# A minibinder against an Elusimicrobiota response regulatory domain-containing protein

The target is a response regulatory domain-containing protein from unclassified Elusimicrobiota.

Target sequence: MAFFSTPKRLKPLILHIDDSEDVLMVTEVMLKQVGLDVIGSPRPDEMIPLAEKHGPDLILLDVLMPDVSGYIVCRRLKDNAKTKAIPVIMATSEDTVKDIEKALSYYGANEYIIKPFTVEKLKAKIAKFLTLPDS

Starting binder sequence: NDAEDDAEIRRFLELLLDALEFGIDPDEFDRLVAEIRRLRRAVRRARPSRRRRRQRDTVFRYMEPLIADIRRQIRERERRRRR

A model of the two together, with the target as the first chain:
Amino acid sequence: MAFFSTPKRLKPLILHIDDSEDVLMVTEVMLKQVGLDVIGSPRPDEMIPLAEKHGPDLILLDVLMPDVSGYIVCRRLKDNAKTKAIPVIMATSEDTVKDIEKALSYYGANEYIIKPFTVEKLKAKIAKFLTLPDS
Amino acid sequence: NDAEDDAEIRRFLELLLDALEFGIDPDEFDRLVAEIRRLRRAVRRARPSRRRRRQRDTVFRYMEPLIADIRRQIRERERRRRR
């Protein structure tokens, strides 16, 4: 029985999946600046286990990865009873209407962000789903 | 080689992130930006795979707004000193 929704933390937790460890590092610094914690992984096959283990408040998920599409991974999250309620923001490297429409309508993503993003853009997208700490 | 180049790109990204968070001497920052520009040209001449080129280009593009933000911080610091 869970005692609290996030008993091991004082601030919201983001799970970030991106095959570029450099993008993971940049994003970690940005999330810290807006009062959020992050667990980053370069491995999409770790996404479901990490989401179940840590119960993140939001998932930031890269679209283009070498062995699996982020869209397929998003679909798996939304088909899994333990993770489907977690908001998913897709990170895409291109600003195309086609990718955006598929992310929201077909794969069940909750939002998108275009890479490279700034701290302010990342904050605005996350704020749609989470109450952010005052700094 | 590719591993050494990728490590160097990461090192420069880390230096920019540290500079954004903690500040940096303006002369040191100018040298850092010059080194980043040189590295970007060098890795393009190495003719990497399409996947590696895309990954590197993404990281260099993240560096652009970081550099702009640090320059703004430096200019604001200098403006305050002139009162």

All structures and effects described here are predictions, and none rests on measurement.

## Contacts along the target's Glu21–Val29 stretch

The first candidate, D6L, replaces an aspartate in the binder's first helix that has no steady contact with the target. It is predicted to be a better binder than the starting sequence and becomes the working design. Leu6 only grazes target Asp22 and Met25, but the pose shifts. Binder Arg10 trades its salt bridge with target Asp22 for one with Glu28, binder Arg10 and Leu13 pack against Val29, and binder Leu13 and Glu14 leave Met25. Removing a negative charge near an acidic patch may permit this new seating.

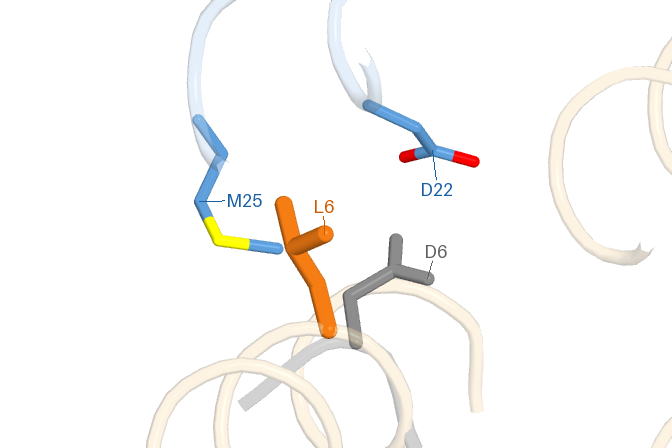
D6L beside target Asp22 and Met25, with the old binder laid onto the new pose, the old side chain gray, the new one orange and target residues blue. In every panel, a dashed line is a polar contact in that particular model; the description keeps to bonds found in a majority of the models.

T58R alters a threonine in the binder's third helix that brushes target Val23. With this swap, binding is expected to stay flat, and it is not kept. Arg58 finds no steady partner. Binder Val59 loses its packing on target Val26, while binder Asp69 no longer sits near the like-charged target Glu120, changes that may offset each other.

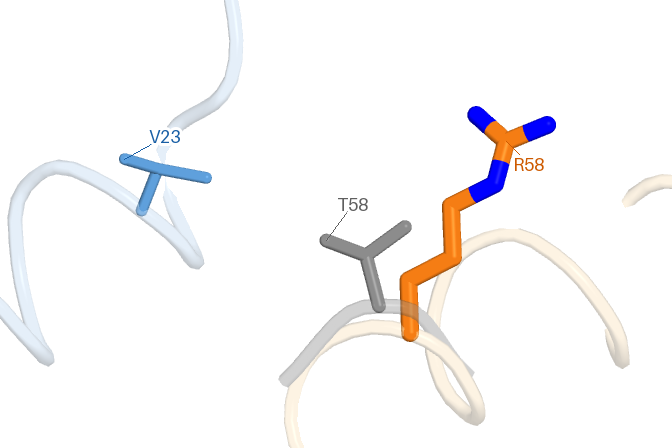
T58R beside target Val23.

R10A removes the binder arginine that packs on target Met25 and Val29 and forms a salt bridge with Glu28. Predicted binding deteriorates relative to the working design. Ala10 reaches only Met25, although binder Leu6 now packs on target Asp22. The lost contacts probably matter when too little is gained elsewhere to replace them.

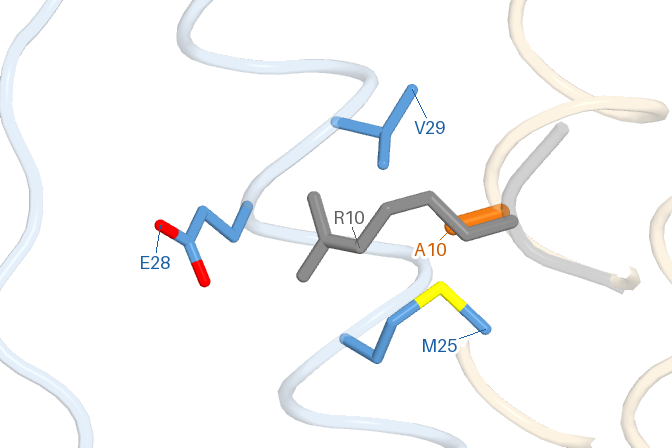
R10A with target Met25, Glu28 and Val29.

R56F, in the third helix, replaces an arginine that packs against target Asp22 and forms a salt bridge with it. According to the prediction, the binder holds the target about as well as before, so Arg56 stays. Phe56 makes only glancing contact with Asp22, suggesting that this salt bridge adds little.

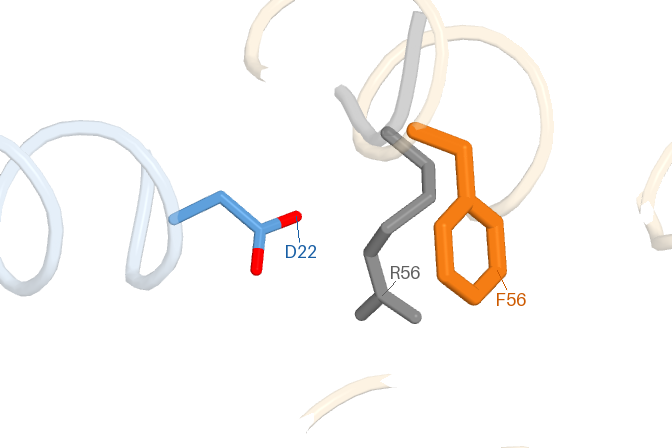
R56F beside target Asp22.

## The third helix and the target's Lys115–Thr118 loop

L66Q changes a third-helix leucine that lightly touches target Thr118 and Val119. This candidate is predicted to bind better and becomes the working design, now D6L+L66Q. Gln66 packs against Thr118. A polar amide may suit the neighborhood of the threonine hydroxyl better than a hydrophobic side chain, although no hydrogen bond is evident in this model.

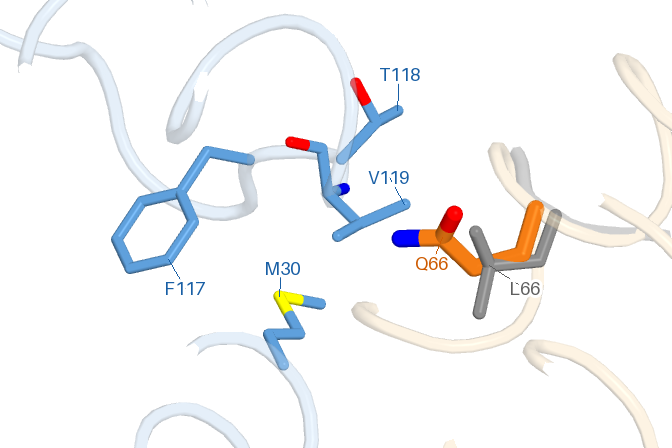
L66Q with target Met30, Phe117, Thr118 and Val119.

Y62M replaces the binder tyrosine that rests against target Val23, Val26, Pro116 and Phe117. If it is applied, binding is expected to go down, and Tyr62 is retained. Met62 keeps the other partners but loses Val23, while binder Leu6 gains packing on target Met25. A broad, rigid ring probably fills this hydrophobic space between helix and loop better than a flexible chain.

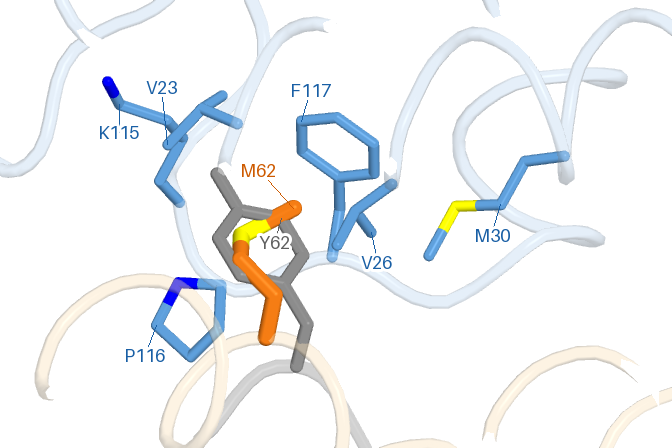
Y62M with target Val23, Val26, Met30, Lys115, Pro116 and Phe117.

## Around target Asp22 and Gln33

R56H replaces binder Arg56, which in the working design makes both a salt bridge and a backbone hydrogen bond with target Asp22. Modelled binding persists essentially unchanged, and the swap is set aside. His56 keeps the backbone bond without the salt bridge, again suggesting that the charge is dispensable.

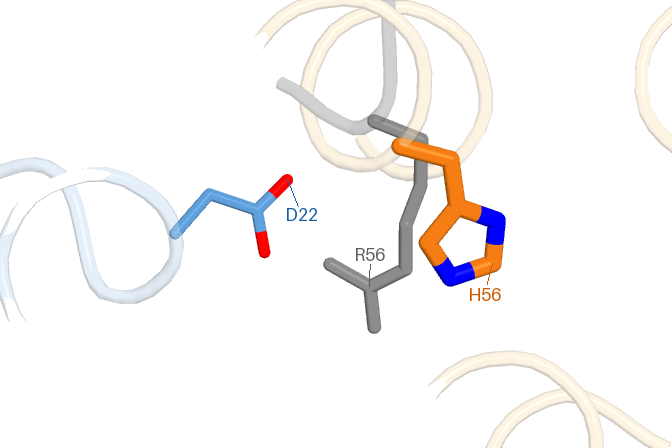
R56H beside target Asp22.

E21A shortens the binder's Glu21, a first-helix residue that hydrogen-bonds to target Gln33. The prediction leaves the binder no better or worse at holding the target, so the glutamate stays. Ala21 just skims Gln33. The lost bond may be worth little because water can satisfy both partners.

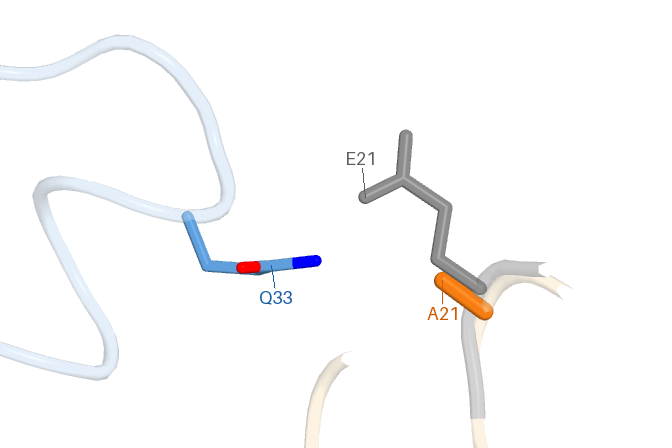
Binder swap E21A beside target Gln33.

## The first helix and its target neighbors

R10P puts proline in place of the binder arginine that spans target Met25, Glu28 and Val29. This candidate is predicted to be a poorer binder than the working design and is dropped. Like alanine, Pro10 contacts only Met25. Proline also lacks the backbone NH used in helical hydrogen bonding, so it may disturb the helix as well.

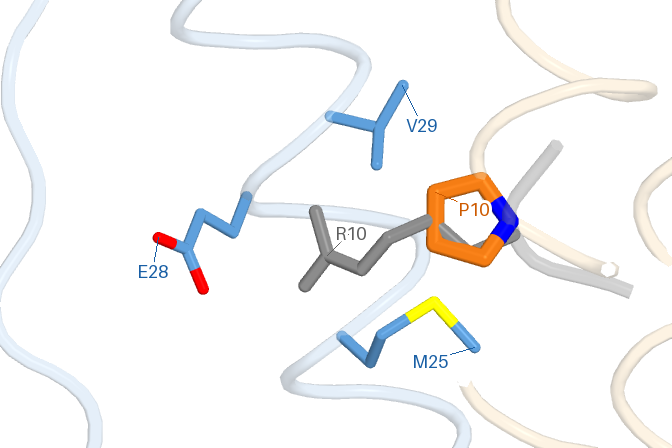
R10P with target Met25, Glu28 and Val29.

I9F enlarges a binder isoleucine that grazes target Met25. Binding is expected to remain level, and Ile9 stays. Phe9 touches Met25 just as lightly, and binder Tyr62 loses its packing on target Val23. Position 9 seems too peripheral to use the extra bulk.

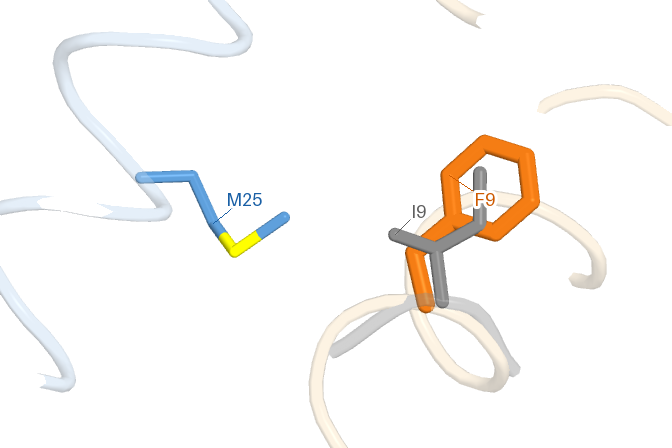
I9F beside target Met25.

R10V substitutes a short, branched side chain for binder Arg10, the partner of target Met25, Glu28 and Val29. Computed binding is about the same, and the working design keeps its arginine. Val10 also reaches only Met25, but the third helix changes its contacts. Binder Thr58 packs on target Val23, Tyr62 packs on Met30, and Asp69 hydrogen-bonds to Thr118, while binder Arg56 loses its backbone bond to Asp22 and Val59 its packing there. The gains, not seen with alanine or proline, may compensate for the missing arginine.

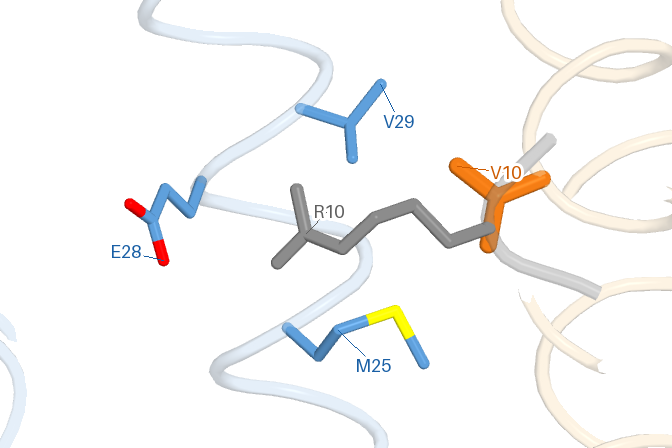
R10V with target Met25, Glu28 and Val29.

L20I changes a first-helix leucine in light contact with target Val119. According to the prediction, the binder's hold is about the same, and the swap is not adopted. Ile20 packs more fully on Val119, but these similar hydrophobic side chains appear interchangeable here.

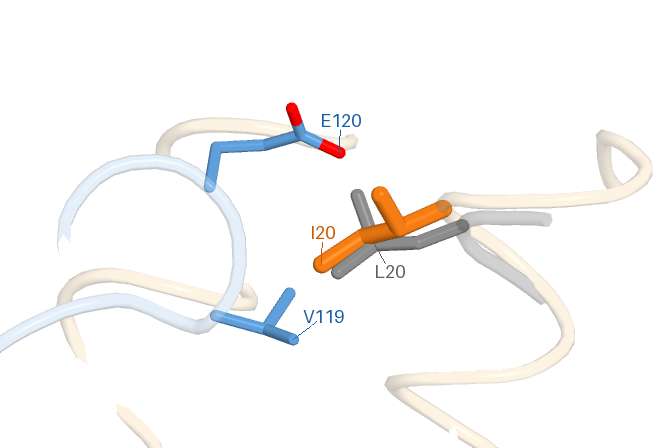
Binder swap L20I with target Val119 and Glu120.

L6F places a ring where binder Leu6 brushes target Asp22 and Met25. The candidate is predicted to be on par with the working design, which keeps Leu6. Phe6 packs on target Glu21, Asp22 and Met25, and binder Glu14 packs on Val29. However, binder Arg10 now lies near the positively charged target Lys32, and that repulsion may cancel the added packing.

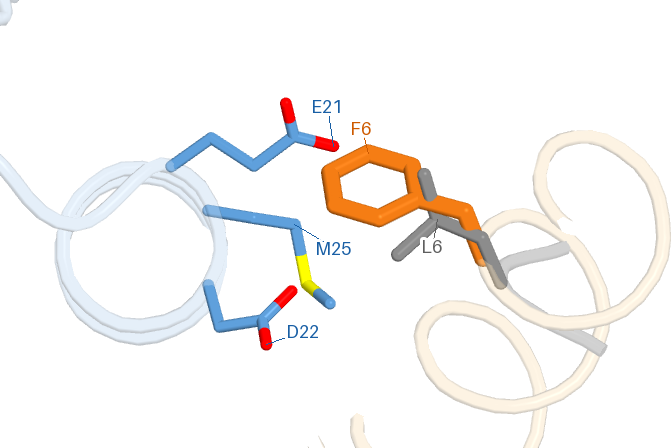
L6F with target Glu21, Asp22 and Met25.

## Near target Thr118 and Met25

Q66M replaces the binder glutamine that packs on target Thr118. With this swap, binding is expected to fall, so Gln66 remains. Met66 leaves Thr118 and only skims target Met30, while binder Leu13 exchanges its packing on target Val29 for Met25. Both leucine and methionine fare worse than glutamine, which suggests a preference for a polar side chain that can settle against Thr118.

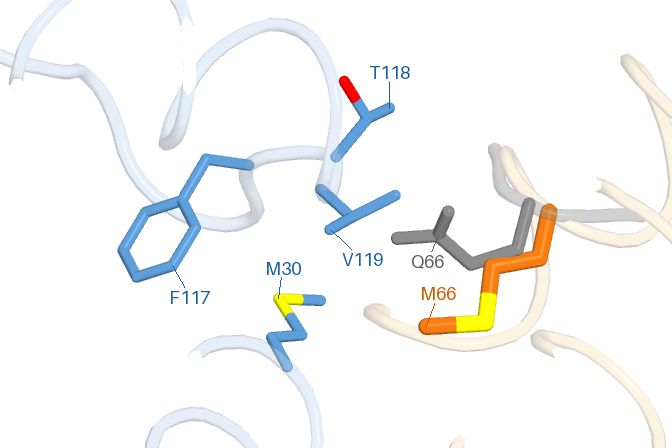
Q66M with target Met30, Phe117, Thr118 and Val119.

L6V shortens the binder leucine that lightly touches target Asp22 and Met25. Predicted binding holds steady, and the swap is not kept. Val6 grazes only Met25, and binder Arg56 loses its backbone bond to target Asp22. Since leucine, phenylalanine and valine perform alike, replacing the original aspartate with something nonpolar probably matters more than size.

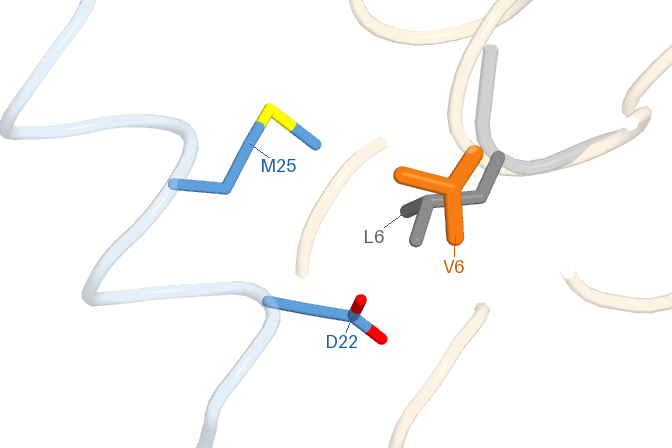
L6V with target Asp22 and Met25.

## The binder loop and the target's Asp19–Asp22 patch

Q55D changes a glutamine in the loop before the binder's third helix, where it makes faint contact with target Asp19, Ser20 and Asp22. According to the prediction, the binder becomes better at holding the target, and D6L+L66Q+Q55D is the new working design. Asp55 makes a backbone hydrogen bond to Asp22, while binder Arg56 loses its own. Binder Arg53 gains a backbone-to-backbone hydrogen bond with target Glu21 and packs on Glu21 and Pro42. Charge alone would argue against an aspartate near this acidic patch, so the benefit more likely comes from how the loop settles.

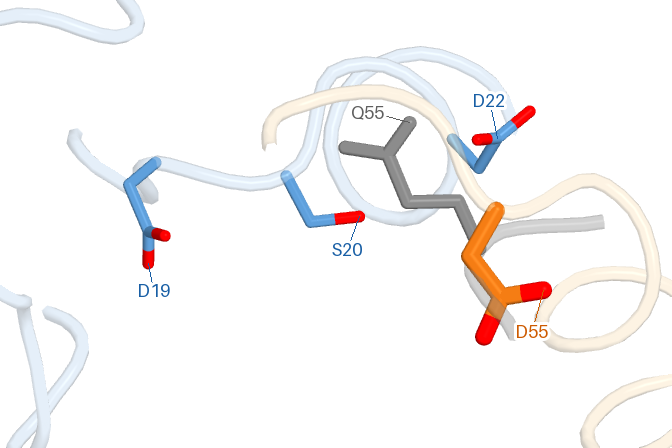
Q55D with target Asp19, Ser20 and Asp22.

R56H, applied to this working design, replaces a binder arginine that packs on target Asp22 and forms a salt bridge with it. The candidate is predicted to bind about equally well and is not adopted. His56 packs on Asp22 and hydrogen-bonds to it, and binder Gln66 gains a hydrogen bond to the backbone of target Phe117. Binder Arg53 loses its contacts with target Glu21 and Pro42. Gains and losses may balance, and position 56 again appears tolerant.

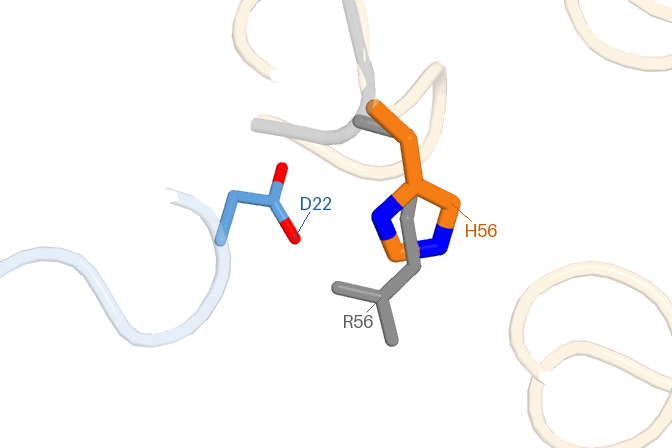
R56H next to target Asp22.

## What the target wants from a binder

The best design overall is D6L+L66Q+Q55D. It is predicted to bind far better than the starting design, and its interface is modelled with confidence.

Final binder sequence: NDAEDLAEIRRFLELLLDALEFGIDPDEFDRLVAEIRRLRRAVRRARPSRRRRRDRDTVFRYMEPQIADIRRQIRERERRRRR

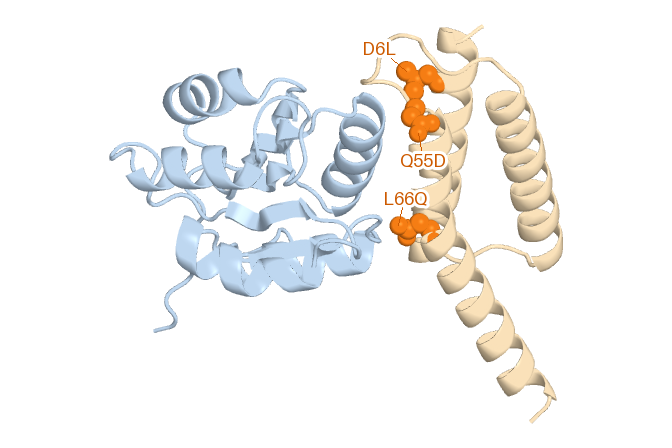
The whole final complex, with the target pale blue, the binder pale orange and the side chains that differ from the start as orange spheres.

The predictions favor hydrophobic coverage of the target's central helix. Binder Leu13, Leu17 and Val59 together cover target Met25, Val26, Val29 and Met30, though none of these binder positions is varied here. Binder position 62 favors tyrosine's ring over methionine for packing against target Val23, Val26, Pro116 and Phe117.

Around this core, the models favor a nonpolar residue at binder position 6 and glutamine at 66, beside target Thr118. Arginine at 10 supplies both packing and a salt bridge to target Glu28, although valine does about as well with different contacts elsewhere. Aspartate at 55 is favored, apparently for the backbone contacts the loop then makes with target Glu21 and Asp22.

The swaps tried at binder positions 9, 20, 21, 56 and 58 make little predicted difference, so an added contact or a salt bridge is not necessarily a gain. The predictions argue against aspartate at 6, alanine or proline at 10, methionine at 62, and leucine or methionine at 66.